The target is a plasmid stabilization system protein from unclassified Pantoea.

Target sequence: MHKISRQALKDINLLYNRFLSQFCPDQARKILKEIEECIDLISCFPETGKDCCHLMKGLRQYSYRGCVFYYRLHKKHVYIIRMLDGESEHNLSGKSEQ

Starting nanobody, numbered sequentially along the chain: QVQLQESGGGLVQAGGSLRLTCALSERVSNNYVLGWFRQPPGKEREFVASLNLARGVTHYTDSVKGRFTISRDNAENTLYLQMNSLKTEDTAVYYCAAKYVSPGHTGFSEVYWGQGTQVTVSS

Folding the sequences together gives this model.
Amino acid sequence: MHKISRQALKDINLLYNRFLSQFCPDQARKILKEIEECIDLISCFPETGKDCCHLMKGLRQYSYRGCVFYYRLHKKHVYIIRMLDGESEHNLSGKSEQ
Amino acid sequence: QVQLQESGGGLVQAGGSLRLTCALSERVSNNYVLGWFRQPPGKEREFVASLNLARGVTHYTDSVKGRFTISRDNAENTLYLQMNSLKTEDTAVYYCAAKYVSPGHTGFSEVYWGQGTQVTVSS
Repeated sequence: MHKISRQALKDINLLYNRFLSQFCPDQARKILKEIEECIDLISCFPETGKDCCHLMKGLRQYSYRGCVFYYRLHKKHVYIIRMLDGESEHNLSGKSEQ
Repeated sequence: QVQLQESGGGLVQAGGSLRLTCALSERVSNNYVLGWFRQPPGKEREFVASLNLARGVTHYTDSVKGRFTISRDNAENTLYLQMNSLKTEDTAVYYCAAKYVSPGHTGFSEVYWGQGTQVTVSS
């Protein structure tokens, strides 16, 4: 079982729209399916990712094809907090409050 | 409790192949996810591949995709990792892992680990 934050849903949608504009609908659908498969892996086998306690207690990260999934474990759920790519990671520190 | 035993590691030249075997002490239900992890020298253990038994889906880390294949023999309670086109950076202790996961269970069960098998790839 997993939950996806609103910001993570925005991250995924941004990537999907970028693929749609830069490639074609089939390629955009393929990346979305790969994202879903990564989330399924993380949810079933959260030990897949690395511990990121230096950023936040309980935080883990998993990298796949230039994307980094940030998630935390909470009792019965895996919470997908962010899914960042190269452009999103570059903007991460400047995103608060603008 | 499931016990795991790896075998098939060894010394191989770059470009070569190895097949790792993981014997499970008992037949596991489709509610298990099976996997391979590795620990390179001086580094933390990292994910290599997984097989979700319920969904029949495999997943691979980027650095091994297209070269490694995870599979299992349900009749013999055995998980395999076929490693082709080996590179020196594949040198590590390889561990098999098993984890019980249920759609109705949202808590995290313990991961069962094997003892590890050394793979050394020389140039």

All structures and binding effects described here are computed, and none is measured.

## Candidate 1: L34I, R55Y, F108M

The binder replacements L34I, R55Y and F108M give a far poorer predicted binder than the starting design, which remains the baseline. In that baseline, binder R55 in CDR2 forms a salt bridge with target D40, while binder F108 in CDR3 rests against target P46, L73, K75, H77 and V78. Binder L34 only grazes target F45. The candidate has no reliable bound structure, but losing both a charge pair and a well-packed ring is a plausible cost.

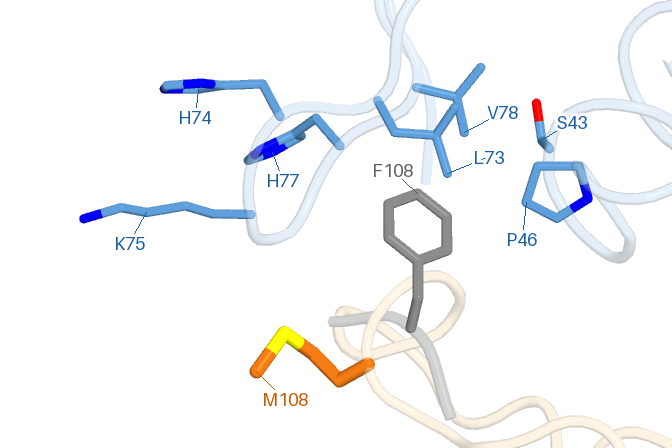
F108M is overlaid on the baseline pose, with the old side chain gray, the new one orange, and target residues including P46, L73 and V78 blue. Each close-up shows one of several predicted models, with close polar atoms joined by dashes; the text counts only contacts that most of the models share.

## Candidate 2: V33L, R55Q

With V33L and R55Q, the nanobody is predicted to bind much worse. Binder V33 in CDR1 lies against target F45, where leucine would change the reach and branching of the side chain. Glutamine lacks the charge that pairs binder R55 with target D40. Either replacement could be responsible, and the new contacts are uncertain.

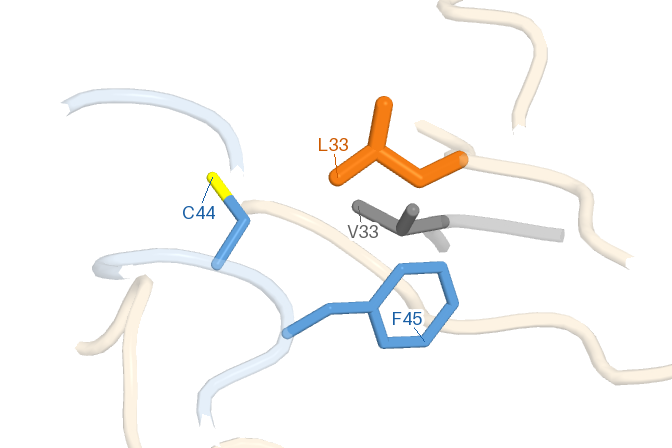
V33L is shown beside target C44 and F45.

## Candidate 3: S50L, R55K

Pairing S50L with R55K yields a poorer predicted binder. Its placement on the target is unresolved. Lysine preserves the positive charge facing target D40, so suspicion falls more on binder position 50, where a small serine at the edge of target L41 gives way to a bulkier leucine.

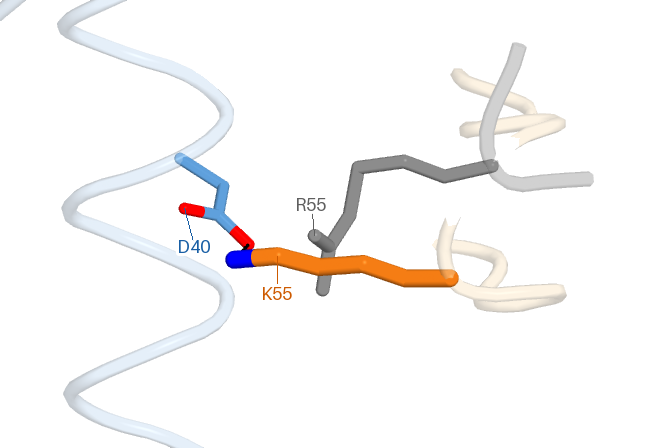
R55K is shown with target D40.

## Candidate 4: A97Y, K99P, G107S

The CDR3 replacements A97Y, K99P and G107S make predicted binding far worse. Binder K99 ordinarily lies along target C44 and F45 and forms a salt bridge with target E47, and proline has neither its length nor its charge. Binder A97 and G107 make only marginal contact with target F45 and K76, respectively. No dependable pose emerges, so the loss of lysine is only a likely contributor.

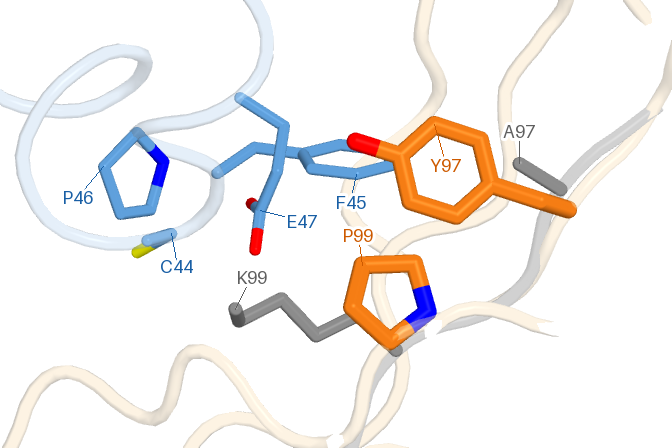
K99P and A97Y are overlaid on the baseline pose near target C44, F45, P46 and E47.

## Candidate 5: T106P, G107P, F108S

Together, T106P, G107P and F108S produce a better predicted binder, which becomes the baseline. The main contact of this CDR3 segment shifts by one residue. Binder G107 scarcely reaches target K76, whereas P107 nestles against target L73, K76, H77 and V78. Binder S108 keeps only a trace of the phenylalanine's contacts, at target L73, and binder position 106 leaves target M1 to brush K75. Consecutive prolines restrict the backbone and may hold the loop in a shape that suits this patch, although the replacements cannot be credited separately.

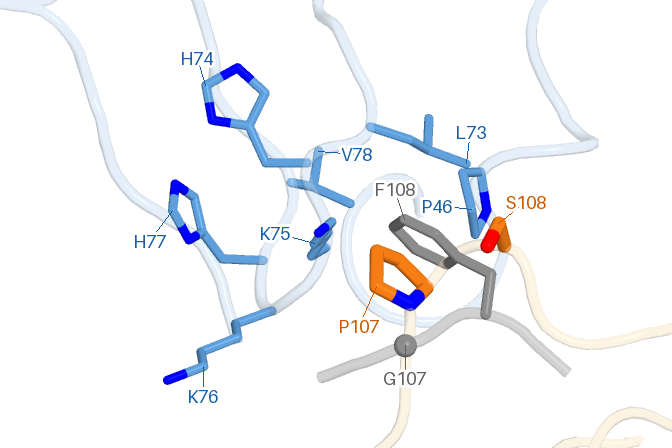
G107P and F108S are shown near target L73, K76, H77 and V78, with the old binder overlaid on the new pose.

## Candidate 6: G35D, H59L, S109I

The candidate carrying G35D, H59L and S109I is predicted to bind much worse. In the baseline, binder H59 contacts target E37 and L41, while binder G35 and S109 skim target F45 and E47, respectively. Aspartate may put a charge beside a nonpolar ring, and leucine gives up histidine's polar character. Without a trustworthy pose, both explanations remain tentative.

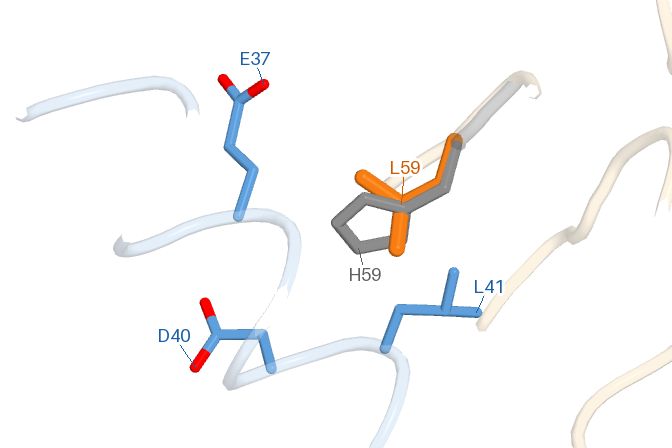
H59L is overlaid on the baseline pose beside target E37, D40 and L41.

## Candidate 7: G35L, S50K

A far poorer predicted binder results from G35L and S50K. Both original binder residues are small and lie at the margin of target F45, with S50 also near target L41. Such light contact might seem to leave room for longer side chains, yet the candidate finds no convincing pose. Small residues here may instead provide the clearance that the target's ring needs.

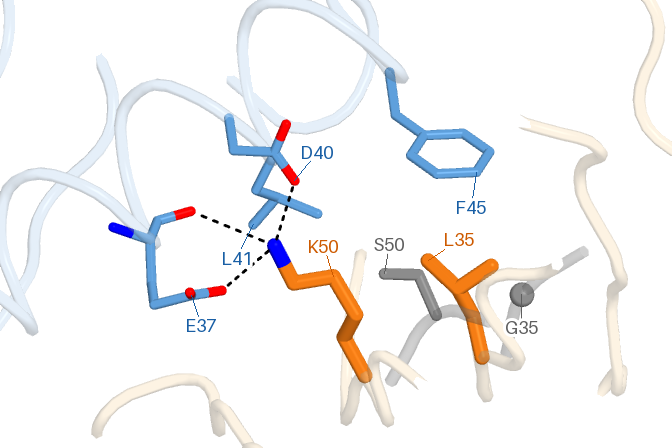
S50K and G35L are shown with target E37, D40, L41 and F45.

## Candidate 8: G35R, S50N, R55Q

Predicted binding is much worse with G35R, S50N and R55Q. Binder R55 makes only slight contact with target D40 in this baseline, so a broken salt bridge is a weak explanation. Crowding near target F45, particularly by a long, charged arginine, seems more plausible, though the bound arrangement is undetermined.

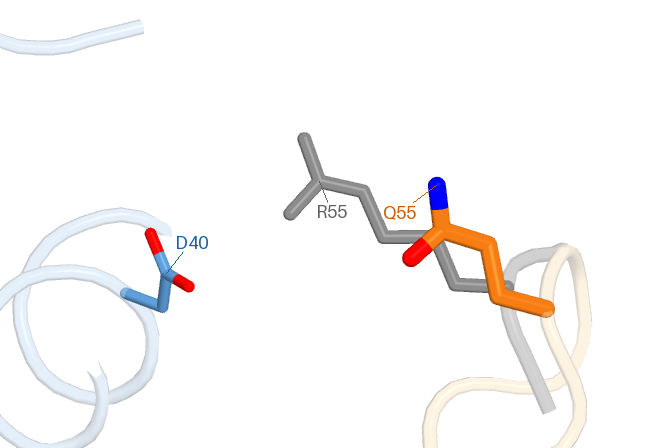
R55Q is overlaid on the baseline pose next to target D40.

## Candidate 9: V33I, R55K, H105S

With V33I, R55K and H105S, the nanobody is predicted to bind better, and all three enter the baseline. Binder I33 stays against target F45, adding a carbon while keeping valine's branching near the backbone. Binder K55 turns a marginal contact with target D40 into a salt bridge. Neither residue at binder position 105 touches the target consistently, and elsewhere binder D62 gains a hydrogen bond to the backbone of target R65. No single replacement is isolated, but the presence of R55K here strengthens the case against S50L in candidate 3.

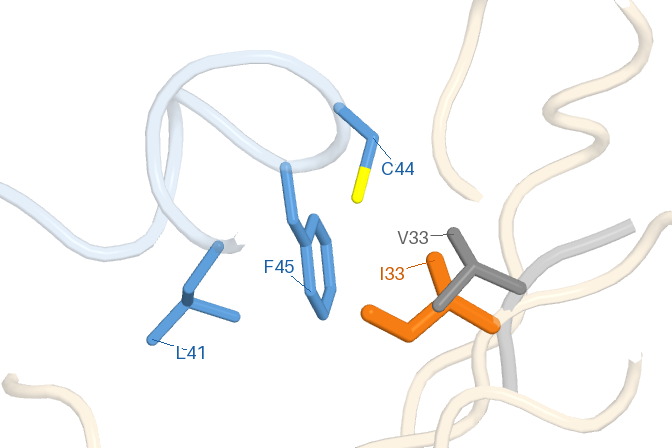
V33I is shown with target L41, C44 and F45.

## Candidate 10: I33V, V101T, P107Y

Combining I33V, V101T and P107Y gives a much poorer predicted binder. Binder V33 still meets target F45, but the more polar T101 nearly loses contact with target C44. Binder Y107 lies against target L73, K75, K76 and H77 and hydrogen-bonds to the target backbone from H74 through H77, while giving up V78. Binder D62 trades its backbone hydrogen bond with target R65 for a salt bridge. The added polar interactions apparently fail to offset the changes in packing or loop stiffness.

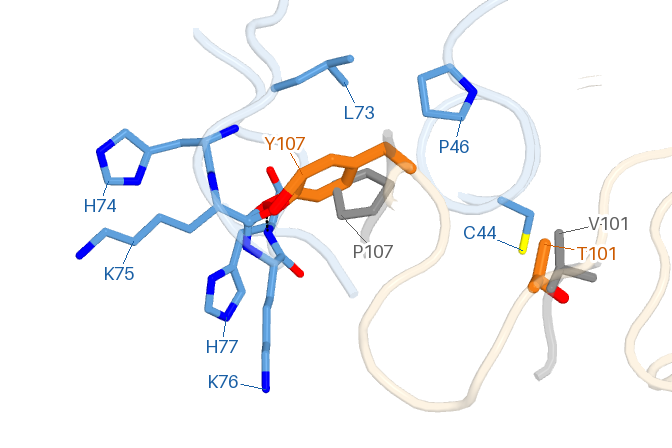
P107Y and V101T are shown with target residues including C44 and L73 through H77.

## Candidate 11: N31S, I33V, P107N

The set N31S, I33V and P107N is predicted to bind worse. Binder position 31 has no persistent contact before or after, and position 33 remains on target F45. Binder N107 retains target L73 and hydrogen-bonds to the backbone of target H77, but loses the rest of proline's packing. A polar contact may be an inadequate substitute for that broader fit, and the smaller valine could also contribute.

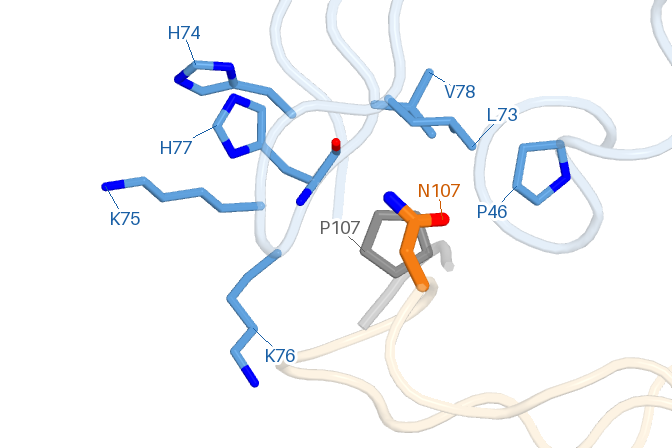
P107N is shown beside target P46 and L73 through V78.

## Candidate 12: G35I, H59G, V101A

Introducing G35I, H59G and V101A leaves a far poorer predicted binder. In the baseline, binder H59 sits against target L41, Y62 and Y64 and hydrogen-bonds to Y62, while binder V101 covers target C44. Glycine and alanine remove much of that contact surface, and isoleucine adds bulk near target F45. Any of these could explain why the candidate cannot be placed reliably.

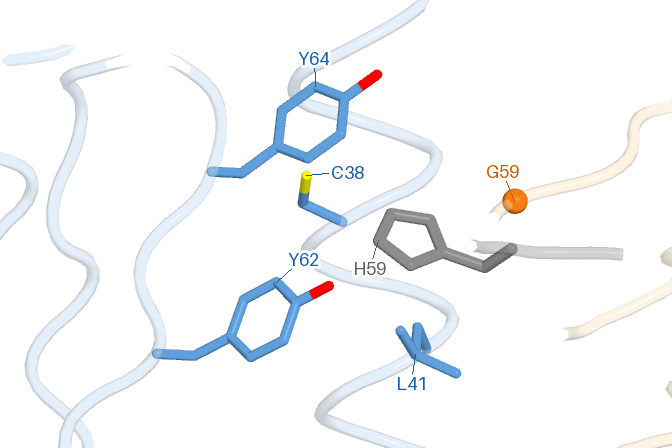
H59G is shown with target C38, L41, Y62 and Y64.

## Candidate 13: P107I, V111L

The nanobody bearing P107I and V111L is predicted to bind far worse. The contacts do not explain this result. Binder I107 keeps all of proline's partners and adds target P46, and binder L111 meets target F45 and E47 just as valine does. A more flexible loop or a less comfortable fit for leucine is possible, since touching the same residues does not ensure an equally favorable interaction.

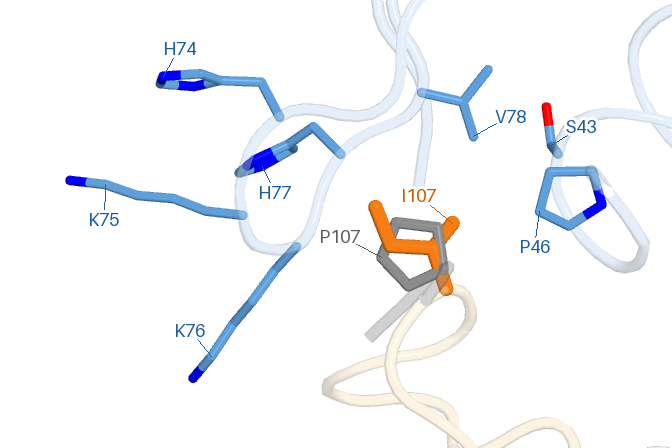
P107I is shown near target residues including P46, K76, H77 and V78.

## Candidate 14: I33L, G35N, K99N

The replacements I33L, G35N and K99N make a much poorer predicted binder. All three binder positions border target F45, and the candidate has no well-defined pose. Asparagine at 99 is shorter than lysine and neutral, so it cannot keep the salt bridge to target E47. The other replacements probably reshape the space around the target's ring.

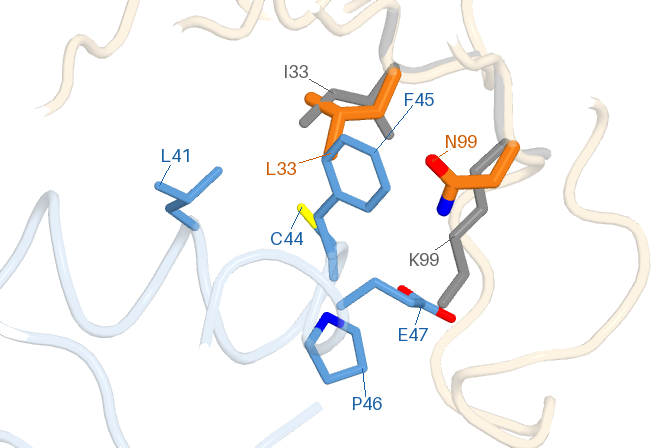
K99N and I33L are overlaid on the baseline pose near target residues including F45 and E47.

## Candidate 15: S50F, P107R

With S50F and P107R, predicted binding is far worse. Binder F50 makes fuller contact with target L41 than serine does, but R107 abandons proline's packing and only brushes target M1, S43 and K76. Arginine may be ill suited to a patch flanked by lysines. Elsewhere, binder I33 gains target C44, and binder V57 and H59 gain target E37. The binder's framework loses contacts from F37 to target E47 and T48 and from F47 to target Y62, suggesting a wider shift in the interface.

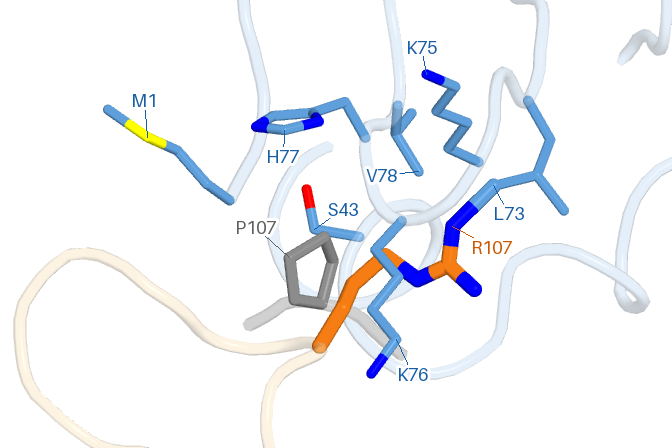
P107R is shown with target residues including M1, S43 and K76, with the old binder overlaid on the new pose.

## Candidate 16: K55Y, A97Y, K99A

The combination of K55Y, A97Y and K99A is a far poorer predicted binder. It removes the binder lysines that pair with target D40 and E47 and puts a large ring where alanine just reaches target F45. The new contacts cannot be assigned with confidence, but lost charge complementarity is a reasonable interpretation.

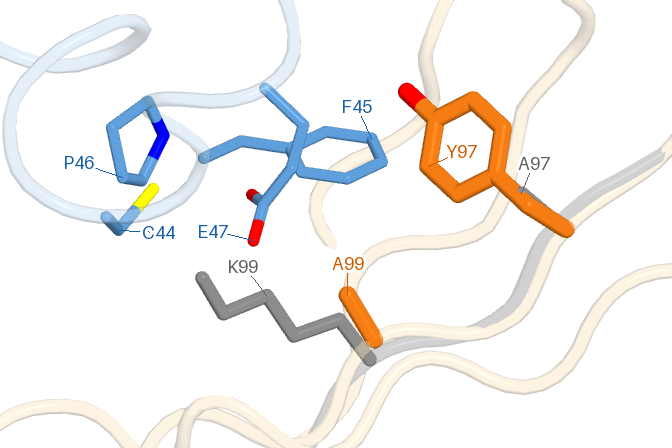
K99A and A97Y are overlaid on the baseline pose beside target C44 through E47.

## Candidate 17: N52W, Y100N

The candidate with N52W and Y100N is predicted to bind better and becomes the baseline. Binder N52 in CDR2 hardly reaches target C44, whereas tryptophan spreads across target D40, L41 and C44. Its broad ring plausibly suits this helical surface. Binder position 100 makes no lasting contact in either form, though an indirect effect remains possible.

Binder K99 gains a hydrogen bond to the backbone of target C44 and keeps its salt bridge to target E47 despite losing packing there. Binder P106 gains target K76, binder F47 loses target L41, and binder K65 approaches the like-charged target R65.

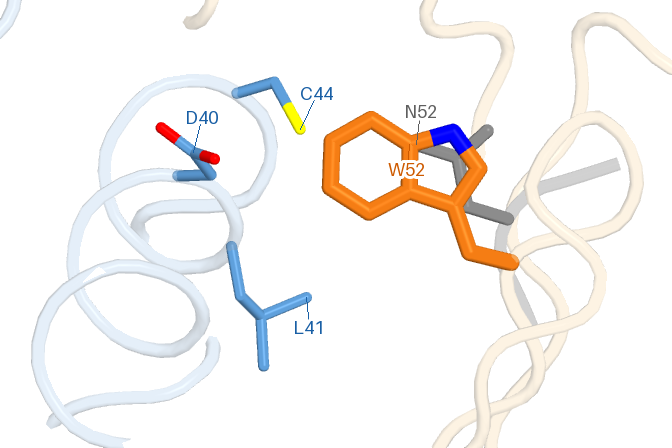
N52W is shown with target D40, L41 and C44.

## Candidate 18: W52R, P107S, S108Y

Applying W52R, P107S and S108Y produces a much poorer predicted binder. Binder R52 forms a salt bridge with target D40 and retains C44, but loses L41. Binder S107 has no stable contact where proline spans target C44, P46, L73, K76, H77 and V78, and binder Y108 leaves target L73 to graze M1. Other contacts are gained and lost across the interface, but the release of this CDR3 segment probably outweighs the new charge pair.

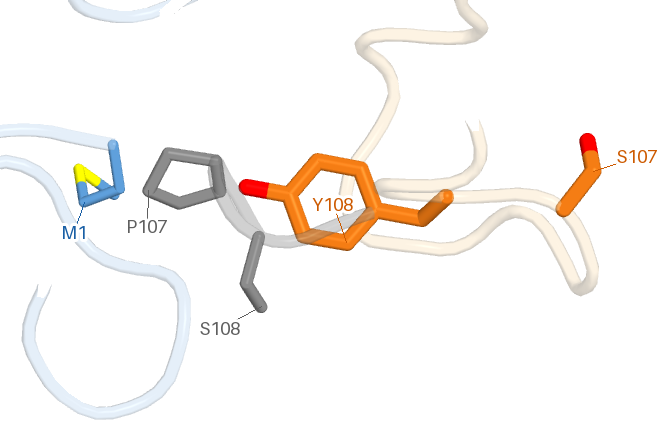
P107S and S108Y are shown with target M1, with the old binder overlaid on the new pose.

## What the predictions favor

Candidate 17 is the best design overall and a far better predicted binder than the start. It carries V33I, N52W, R55K, Y100N, H105S, T106P, G107P and F108S.

Final sequence: QVQLQESGGGLVQAGGSLRLTCALSERVSNNYILGWFRQPPGKEREFVASLWLAKGVTHYTDSVKGRFTISRDNAENTLYLQMNSLKTEDTAVYYCAAKNVSPGSPPSSEVYWGQGTQVTVSS

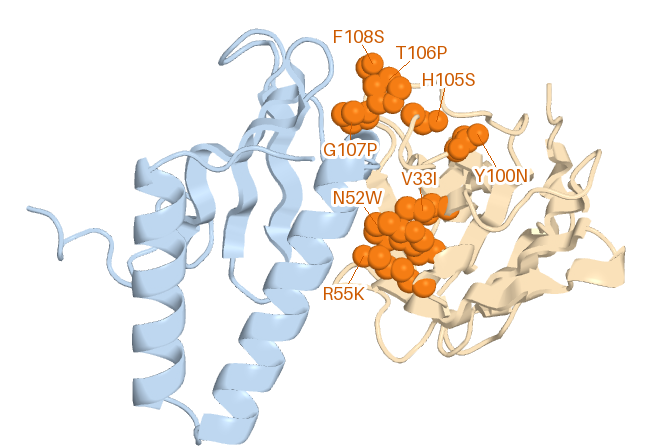
The final complex is shown with the target pale blue, the binder pale orange, and side chains that differ from the start as orange spheres.

The predictions favor a binder that surrounds target F45 with the nonpolar surfaces of I33, F37 and V111, while binder K55 and K99 supply positive charges for target D40 and E47, respectively. A broad aromatic side chain at binder position 52 covers the target helix at D40, L41 and C44, with binder V101 also meeting C44. Binder F47 and H59 present rings to target Y62, the histidine adding a hydrogen bond. For the target patch around P46, L73 and V78, the preferred arrangement is proline at binder position 107, between another proline and a small serine.

Because the replacements come in groups, the cautions are inferences. Every candidate that enlarges binder G35, S50 or A97, removes the positive charge at 55 or 99, or replaces H59 or P107 is predicted to bind worse, even when it gains hydrogen bonds or salt bridges. The predictions favor leaving room beside target F45, keeping both charge pairs, and preserving the close fit of the proline-rich CDR3 loop.